# Reading a nanobody interface through its mutations

The target is a polymerase beta nucleotidyltransferase domain-containing protein from unclassified Spirochaetota.

Target sequence: MITKNEIKQKLREHSPLLKQYHVRRIGIFGSFVNGMQNEKSDIDLLVDFSDTITLFDYVHLADSITSFMNKNVDLIDVDGIRPVIKDHILNEVEWIEGL

Starting nanobody binder, numbered sequentially along the chain: QVQLQESGGGLVQAGGSLTLSCAVSGLTVSDYAMGWFRQAPGKEREFVAAIARILDSTYYTDSVKGRFTISRDNAKNTVFLQMNSLKPEDTAVYYCAANPRGNVALVIKGSPDNYWGQGTQVTVSS

Here is the predicted structure of the unmutated complex.
């Protein structure tokens, strides 16, 4: 089972791809942060973009991350989160250092 | 076994509002990424809106931002599309979609693995 640290390492290894898609920061949240993950758990990632990207590019980014993780990834745009819960979620996310 | 049933379509004047519903059976909407697509006559089906499985994060095509709102009611196992400030260009058959892997990006791109409803007609007259 992939670990939180392995997820972080794979994201760092693919920093040029993330920069190509204007990723300002990317973080892990959900089951992999609270320790409730199992073998069937998707990887939940929160992404914050420095510039506008198209939905087409968003989908390509998600597909690319899924490919190098070799596991289902649900990529969530920070700007799409409901305002009422956004601050709570941002306090829980583990942002990746060294991108 | 999975059924997505759209309703709420109809004829409306430009500037008006409609609420579409997608009643779902055979799956729990809170476990899936859900979305709406539309297809105008002679055009390909295009993405309209999606709501992620987690955090209820929402995504919209540019032409509907600020006018349309996707939401869900987990107690009713139903997804909604609130359409305000309707334009003749919004005339289309609207389809509900769900991704069985829960992945919102697969909904947005119209993956062939998505479950699809039968559609509901929305007609906006000038």
């Amino acid at each position: 089972m992939i670990t939180k640290n392995e997820i972080k390492q794979k994201l760092r290894e693919h920093s040029p791809l993330l920069k190509q898609y204007h990723v300002r920061r990317i973080g892990i949240f959900g089951s992999f942060v609270n320790g409730m993950q199992n073998e069937k758990s998707d990887i939940d990632l929160l992404v914050d973009f420095s510039d506008t990207i198209t939905l087409f590019d968003y989908v390509h980014l998600a597909d690319s991350i899924t490919s190098f993780m070799n596991k289902n990834v649900d990529l969530i745009d920070v700007d799409g989160i409901r305002p009422v819960i956004k601050d709570h979620i941002l306090n829980e996310v583990e942002w990746i250092e060294g991108l | 076994q999975v059924q997505l049933q759209e309703s709420g379509g109809g004829l409306v004047q430009a500037g008006g509002s409609l609420t579409l519903s997608c009643a779902v059976s055979g799956l729990t909407v809170s476990d899936y990424a859900m979305g709406w697509f539309r297809q105008a006559p002679g055009k390909e089906r295009e993405f309209v809106a999606a709501i992620a499985r987690i955090l209820d994060s929402t995504y919209y095509t540019d032409s509907v931002k600020g006018r349309f709102t996707i939401s869900r009611d987990n107690a009713k196992n139903t997804v909604f599309l609130q359409m305000n400030s309707l334009k003749p260009e919004d005339t289309a058959v609207y389809y509900c979609a769900a991704n069985p892997r829960g992945n919102v990006a697969l909904v947005i791109k119209g993956s062939p693995d998505n479950y699809w409803g039968q559609g509901t007609q929305v007609t906006v007259s000038s």

All structures and outcomes here are computed rather than measured, with each effect inferred by comparing predicted complexes.

## Step 1: S57R

The binder's Ser57, in CDR2, rests on target Gly80 and hydrogen-bonds to the backbone of Asp77 and Gly80. Would S57R leave binding unaffected?

Prediction: Yes, essentially unaffected. Arg57 forms a salt bridge with target Asp77 and lies against Ile76 and Gly80. The serine's hydrogen bonds disappear, as does binder Tyr59's bond to the Asp77 backbone, so gains and losses may cancel. Serine stays.

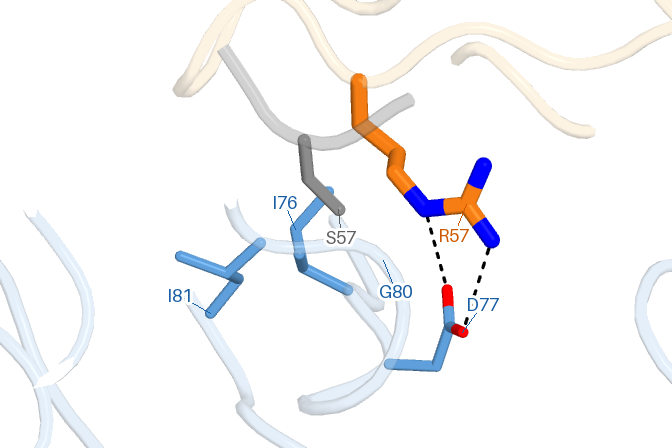
S57R near target Ile76, Asp77, Gly80 and Ile81, with the old side chain gray, the new one orange and target residues blue. Dashes in these pictures mark polar contacts in a single prediction; the text goes by what most predictions agree on, which may be fewer bonds.

## Step 2: N103E

In CDR3, binder Asn103 hydrogen-bonds to the backbone of target Val73. Can N103E raise binding?

Prediction: It doesn't; binding is flat. Glu103 touches target Asn72 and Val73 but brings negative charge near Asp42. A new salt bridge from binder Arg53 to Asp42 may offset that. The mutation is not kept.

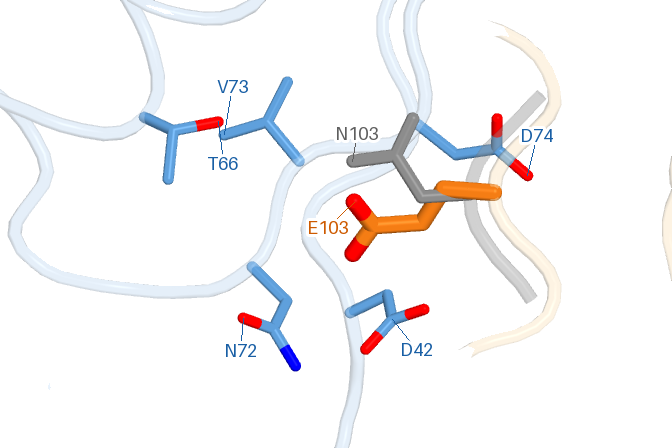
N103E with target Asp42, Asn72, Val73 and Asp74.

## Step 3: I54F and L55I

In CDR2, binder Ile54 contacts target Phe29, Asp44 and Ile76, while binder Leu55 sits against the hydrophobic Phe29, Ile81, Ile85 and Ile89. Would I54F with L55I compromise the binder's hold?

Prediction: Yes, it probably would. Ile55 keeps the leucine's partners, but Phe54 finds no lasting contact. The ring may fit poorly, though either mutation could be responsible. Both are dropped.

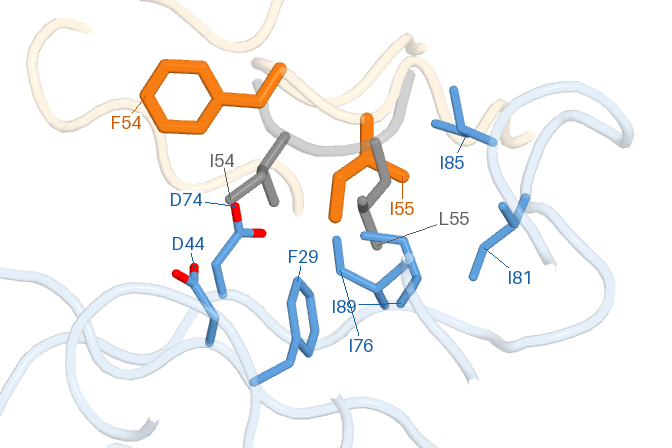
I54F and L55I among target Phe29, Asp44, Ile76, Ile81, Ile85 and Ile89.

## Step 4: S57A

S57A removes the hydroxyl from binder Ser57, which bonds to the target backbone at Asp77 and Gly80. Does this make a better binder?

Prediction: Yes, a far better one. Ala57 still rests on Gly80, without the hydrogen bonds, and binder Asp56 stops packing against target Arg82. Burying a hydroxyl means stripping away its water, and the serine's bonds may not have repaid that cost. This becomes the best design so far.

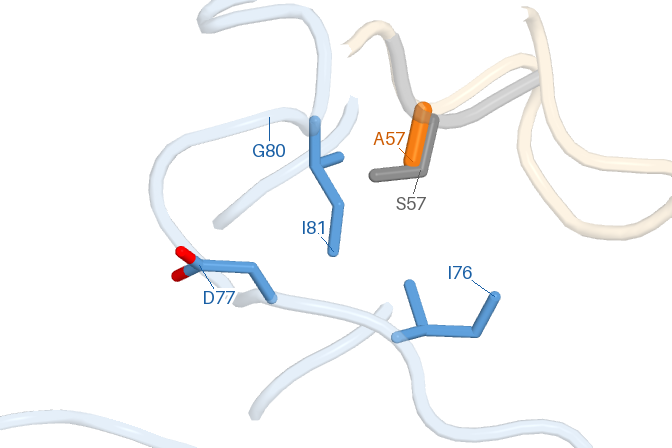
S57A beside target Ile76, Asp77, Gly80 and Ile81.

## Step 5: L55I and Y59F

Binder Leu55 now touches target Phe29, Ile81 and Ile89. Binder Tyr59, also in CDR2, lies against target Leu55, Tyr58 and Asp77, hydrogen-bonding to Tyr58 and the backbone of Leu75 and Asp77. Is it true that L55I with Y59F leaves binding unchanged?

Prediction: No, binding drops. Ile55 adds target Ile85, but Phe59, lacking a hydroxyl, keeps only its packing on Tyr58. Binder Ala57 also trades target Gly80 for Ile76. The lost hydrogen bonds are a plausible cause, although the isoleucine may contribute. Neither mutation is kept.

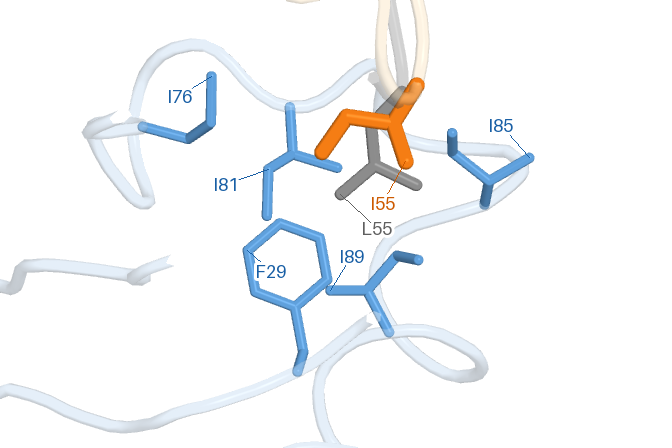
L55I facing target Phe29, Ile76, Ile81, Ile85 and Ile89.

## Step 6: T58N

Binder Thr58, in CDR2, makes a backbone-to-backbone hydrogen bond with target Gly80. Will T58N raise binding?

Prediction: It won't; it lowers it. Asn58 retains that bond, while binder Tyr59 loses its bond to the target's Leu75 backbone. These contacts leave the cause unclear, though asparagine may support the local backbone shape less well. Threonine stays.

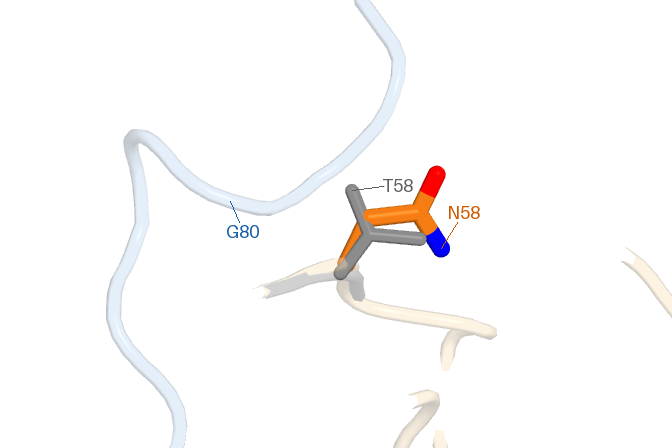
T58N next to target Gly80.

## Step 7: D31T and R101G

Binder Asp31, in CDR1, has no persistent target contact. Binder Arg101, in CDR3, forms a salt bridge with target Asp42 and leans on Asn72. Are D31T and R101G together likely to weaken the hold?

Prediction: Yes, the hold likely weakens. Thr31 makes no lasting contact either, Gly101 only grazes Asp42, and binder Val104 loses a backbone hydrogen bond to target Asp74. Glycine may loosen the loop, but its effect is not separated from that of D31T. Both are discarded.

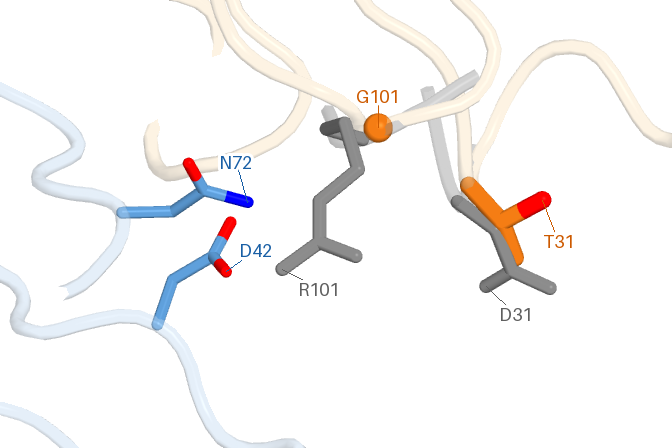
D31T and R101G, shown with target Asp42 and Asn72.

## Step 8: R101S

R101S alone puts a short polar side chain in place of binder Arg101, the partner of target Asp42 and Asn72. Is the result a better binder?

Prediction: No, a worse one. Ser101 just brushes Asn72, the salt bridge is gone, and binder Val104 again loses its bond to target Asp74. A longer side chain may help seat this part of CDR3. Arginine stays.

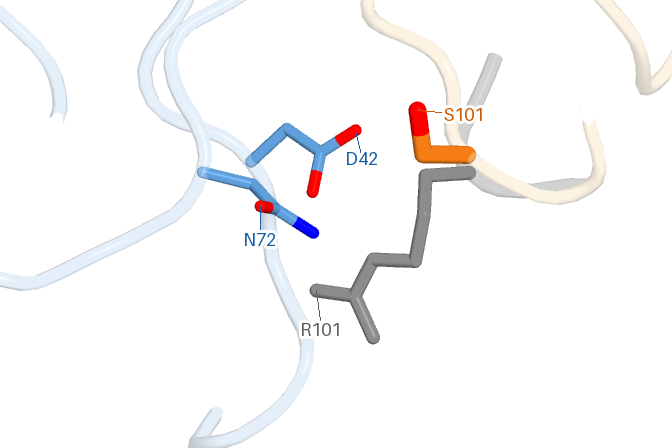
R101S near target Asp42 and Asn72.

## Step 9: A57F

Binder Ala57 rests its methyl group near target Gly80. Would binding be unaffected by A57F?

Prediction: No, it falls sharply. The complex cannot be modelled with confidence, so no new contacts can be described. A rigid ring probably lacks room so close to the target backbone, whereas the flexible arginine of step 1 could bend away. Alanine stays.

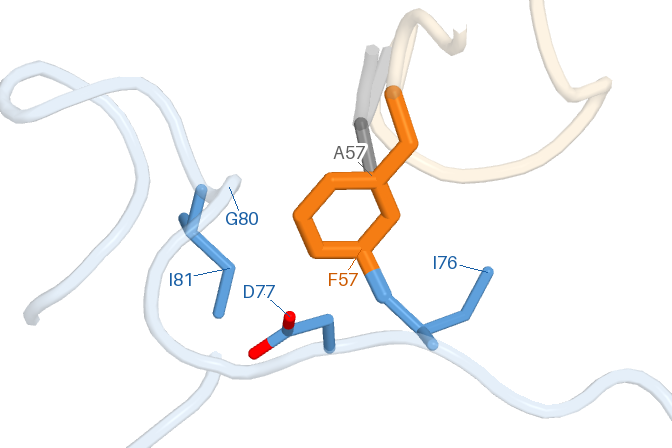
A57F with target Ile76, Asp77, Gly80 and Ile81.

## Step 10: L55F

Binder Leu55 occupies the hydrophobic patch of target Phe29, Ile81 and Ile89. Does L55F raise binding?

Prediction: It does. Phe55 keeps the same partners, and neighboring binder Ile54 gains contact with target Asp74. The larger, flat ring probably fills the patch more completely. L55F joins S57A in the best design so far.

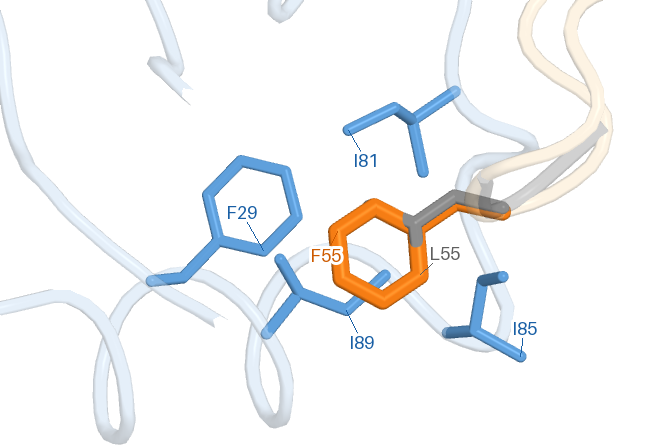
L55F against target Phe29, Ile81, Ile85 and Ile89.

## Step 11: I54L and G102S

Binder Ile54 touches target Phe29, Asp44, Asp74 and Ile76, while Gly102 in CDR3 only skims Asp74. Would I54L with G102S compromise the hold?

Prediction: Unlikely; the hold probably tightens. Leu54 contacts just Asp44 and Ile76, and Ser102 still only skims Asp74. Binder Phe55 now reaches target Leu46, and binder Arg101 gains a backbone hydrogen bond with Asn72, although Arg53 loses its salt bridge to Asp74. Leucine may let the ring settle deeper, or serine may steady CDR3; the credit cannot be divided. Both are carried forward.

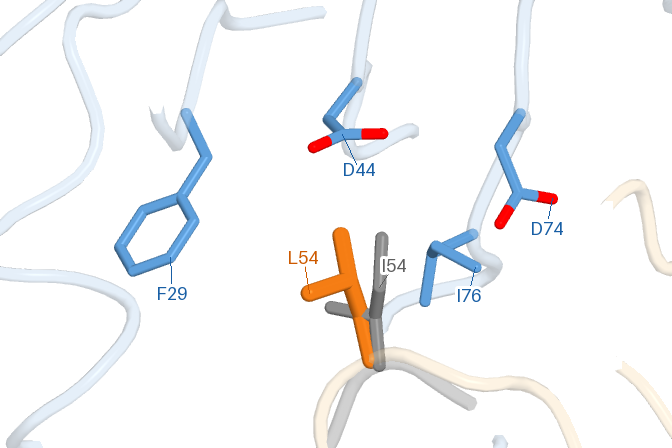
I54L near target Phe29, Asp44, Asp74 and Ile76.

## Step 12: R101E

In the best design so far, binder Arg101 leans on target Asn72 and shares a backbone hydrogen bond with it, with no salt bridge to Asp42. Does reversing the charge with R101E improve the binder?

Prediction: No, it is about the same. Glu101 preserves the backbone bond despite sitting near the like-charged Asp42. Positive charge therefore seems dispensable in this design, and side-chain length may matter more. Arginine is retained.

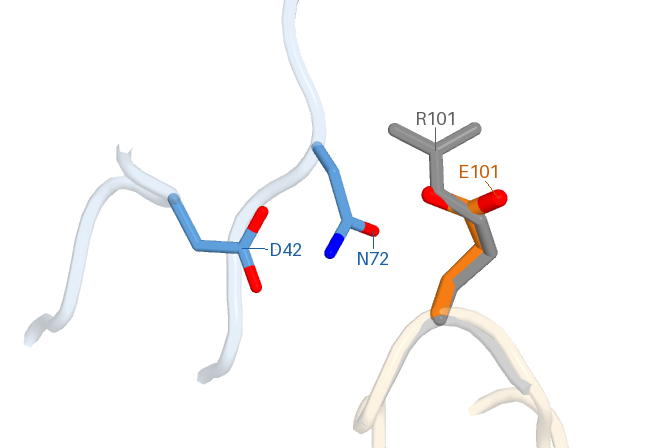
R101E beside target Asp42 and Asn72.

## Step 13: F55I

Binder Phe55 nestles against target Phe29, Leu46, Ile81 and Ile89. Is it true that F55I would leave binding intact?

Prediction: No, it drops steeply. Ile55 gives up Phe29 and Leu46 for Ile76 and Ile85, and binder Leu54 loses its hold on Asp44 and Ile76. New salt bridges, from binder Arg53 to target Asp74 and binder Asp56 to target Arg82, do not compensate. The smaller, branched side chain probably seats CDR2 less snugly. Phenylalanine stays.

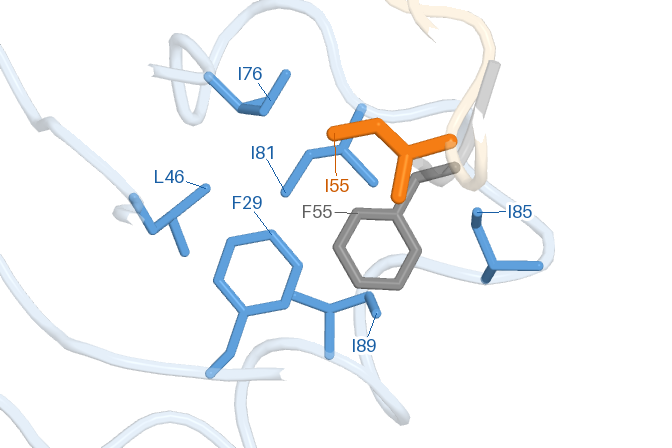
F55I among target Phe29, Leu46, Ile76, Ile81, Ile85 and Ile89.

## Step 14: F55I and S102E

Here F55I replaces the binder's ring in the Phe29 patch, while S102E changes the binder serine that grazes target Asp74. Can the pair raise binding?

Prediction: It can't; it lowers it greatly. No reliable binding arrangement emerges. F55I was already very costly alone, so the glutamate's share is unknown, though an acid near Asp74 could add repulsion. Neither is kept.

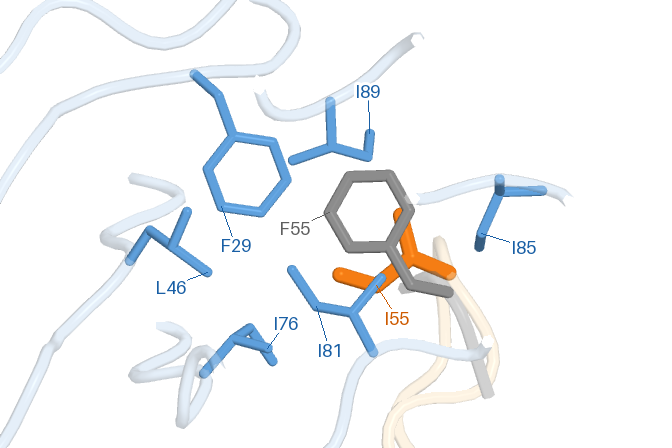
F55I with target Phe29, Leu46, Ile76, Ile81, Ile85 and Ile89.

## Step 15: S102Y

Binder Ser102 makes only glancing contact with target Asp74. Is S102Y likely to compromise the hold?

Prediction: Yes, it likely is. Tyr102 merely brushes Asp42 and Asp74, while binder Arg53 regains its salt bridge to Asp74. The contacts do not explain the decline, but a bulky ring may be awkward at this acidic edge. Serine stays.

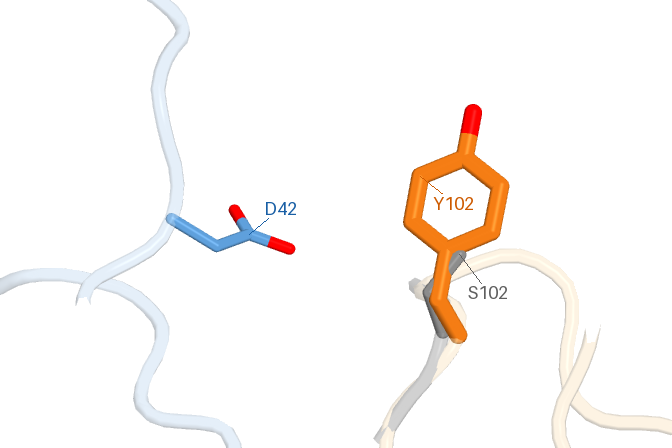
S102Y near target Asp42.

## Step 16: R101S and I108M

Binder Arg101 engages target Asn72, and binder Ile108, further along CDR3, packs against Tyr58 and Val59 on a target helix. Do R101S and I108M make a better binder?

Prediction: No, a far worse one. Ser101 loses the backbone bond and scarcely meets Asp42 or Asn72. Met108 keeps target Tyr58 but exchanges Val59 for Leu55. R101S hurt an earlier design by itself, and methionine may add to the damage, but it is not tested alone. Both are dropped.

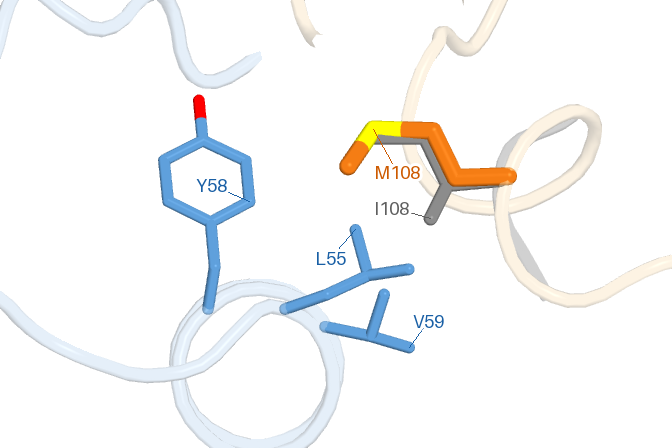
I108M facing target Leu55, Tyr58 and Val59.

## Step 17: Y59F and S102T

Binder Tyr59 packs against target Tyr58 and Asp77, with hydrogen bonds to Tyr58 and the Leu75 and Asp77 backbone. Binder Ser102 grazes Asp74. Would Y59F with S102T leave binding unaffected?

Prediction: No, binding declines. Phe59 lies against target Leu55, Tyr58 and Asp77 without any hydrogen bonds, while Thr102 gains one to Asp42. As in step 5, the missing hydroxyl is a likely cause, but again a second mutation clouds the comparison. Neither is adopted.

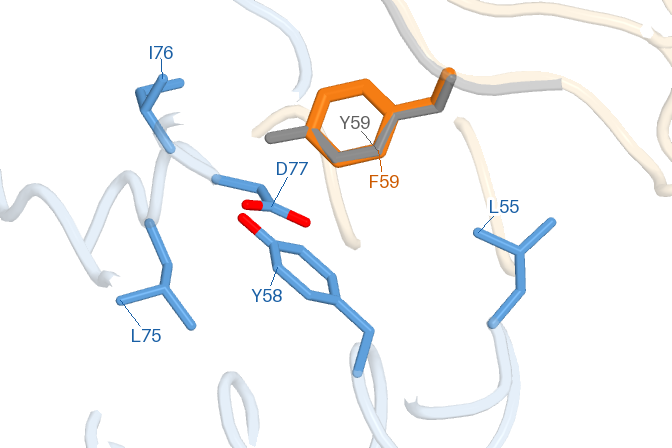
Y59F with target Leu55, Tyr58, Leu75, Ile76 and Asp77.

## Step 18: T58M

Binder Thr58 meets target Gly80 through a hydrogen bond between their backbones. Does T58M raise binding?

Prediction: It doesn't; binding stays about level. Met58 keeps that bond, and binder Tyr59 loses its bond to the target's Leu75 backbone. The same loss accompanied T58N, so it is unlikely to explain that earlier drop by itself. Threonine stays.

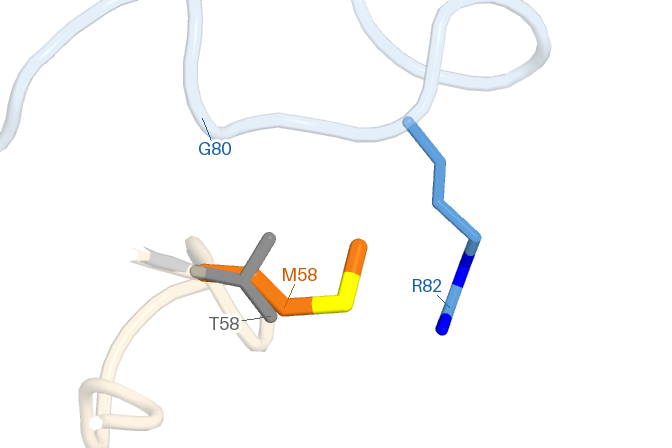
T58M beside target Gly80 and Arg82.

## The final design

The best design overall comes from step 11 and carries I54L, L55F, S57A and G102S. Its interface is modelled with confidence, and it is predicted to bind far better than the starting nanobody.

Final sequence: QVQLQESGGGLVQAGGSLTLSCAVSGLTVSDYAMGWFRQAPGKEREFVAAIARLFDATYYTDSVKGRFTISRDNAKNTVFLQMNSLKPEDTAVYYCAANPRSNVALVIKGSPDNYWGQGTQVTVSS

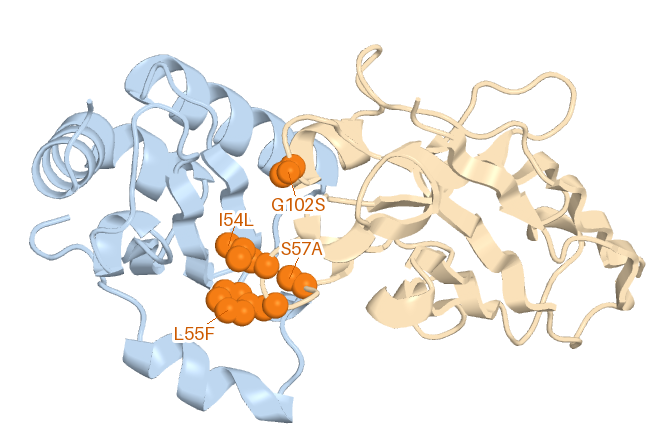
The whole final complex, with the target pale blue, the binder pale orange and the side chains that differ from the start as orange spheres.

## What this target wants

The predictions favor a closely fitted CDR2. At binder position 55, they prefer phenylalanine to leucine or isoleucine against the hydrophobic patch of target Phe29, Leu46, Ile81 and Ile89. At 57, they favor a small nonpolar alanine against target Gly80, and argue strongly against a bulky ring. An aliphatic side chain suits 54, with leucine supported only in combination with Ser102. Binder Tyr59 appears worth keeping for its hydrogen bonds, though that evidence also comes from paired mutations. Position 58 binds through its backbone and accepts threonine or methionine better than asparagine.

In CDR3, the predictions favor a long side chain at 101 near target Asn72, with either charge tolerated in the final design, and a small one such as serine at 102. Shortening 101 or placing tyrosine at 102 is best avoided.

The modelled interface also rests on binder Asn103 and Val104 bonding along target Asn72 to Asp74, and on Phe47 and Ile108 covering the helix bearing target Leu55, Tyr58 and Val59. Binder Arg53 and Lys109 pair with target Asp44 and Asp63, respectively. These positions are little tested, so preserving their chemistry is the cautious choice. Across these steps, the predictions reward close fit more consistently than added salt bridges.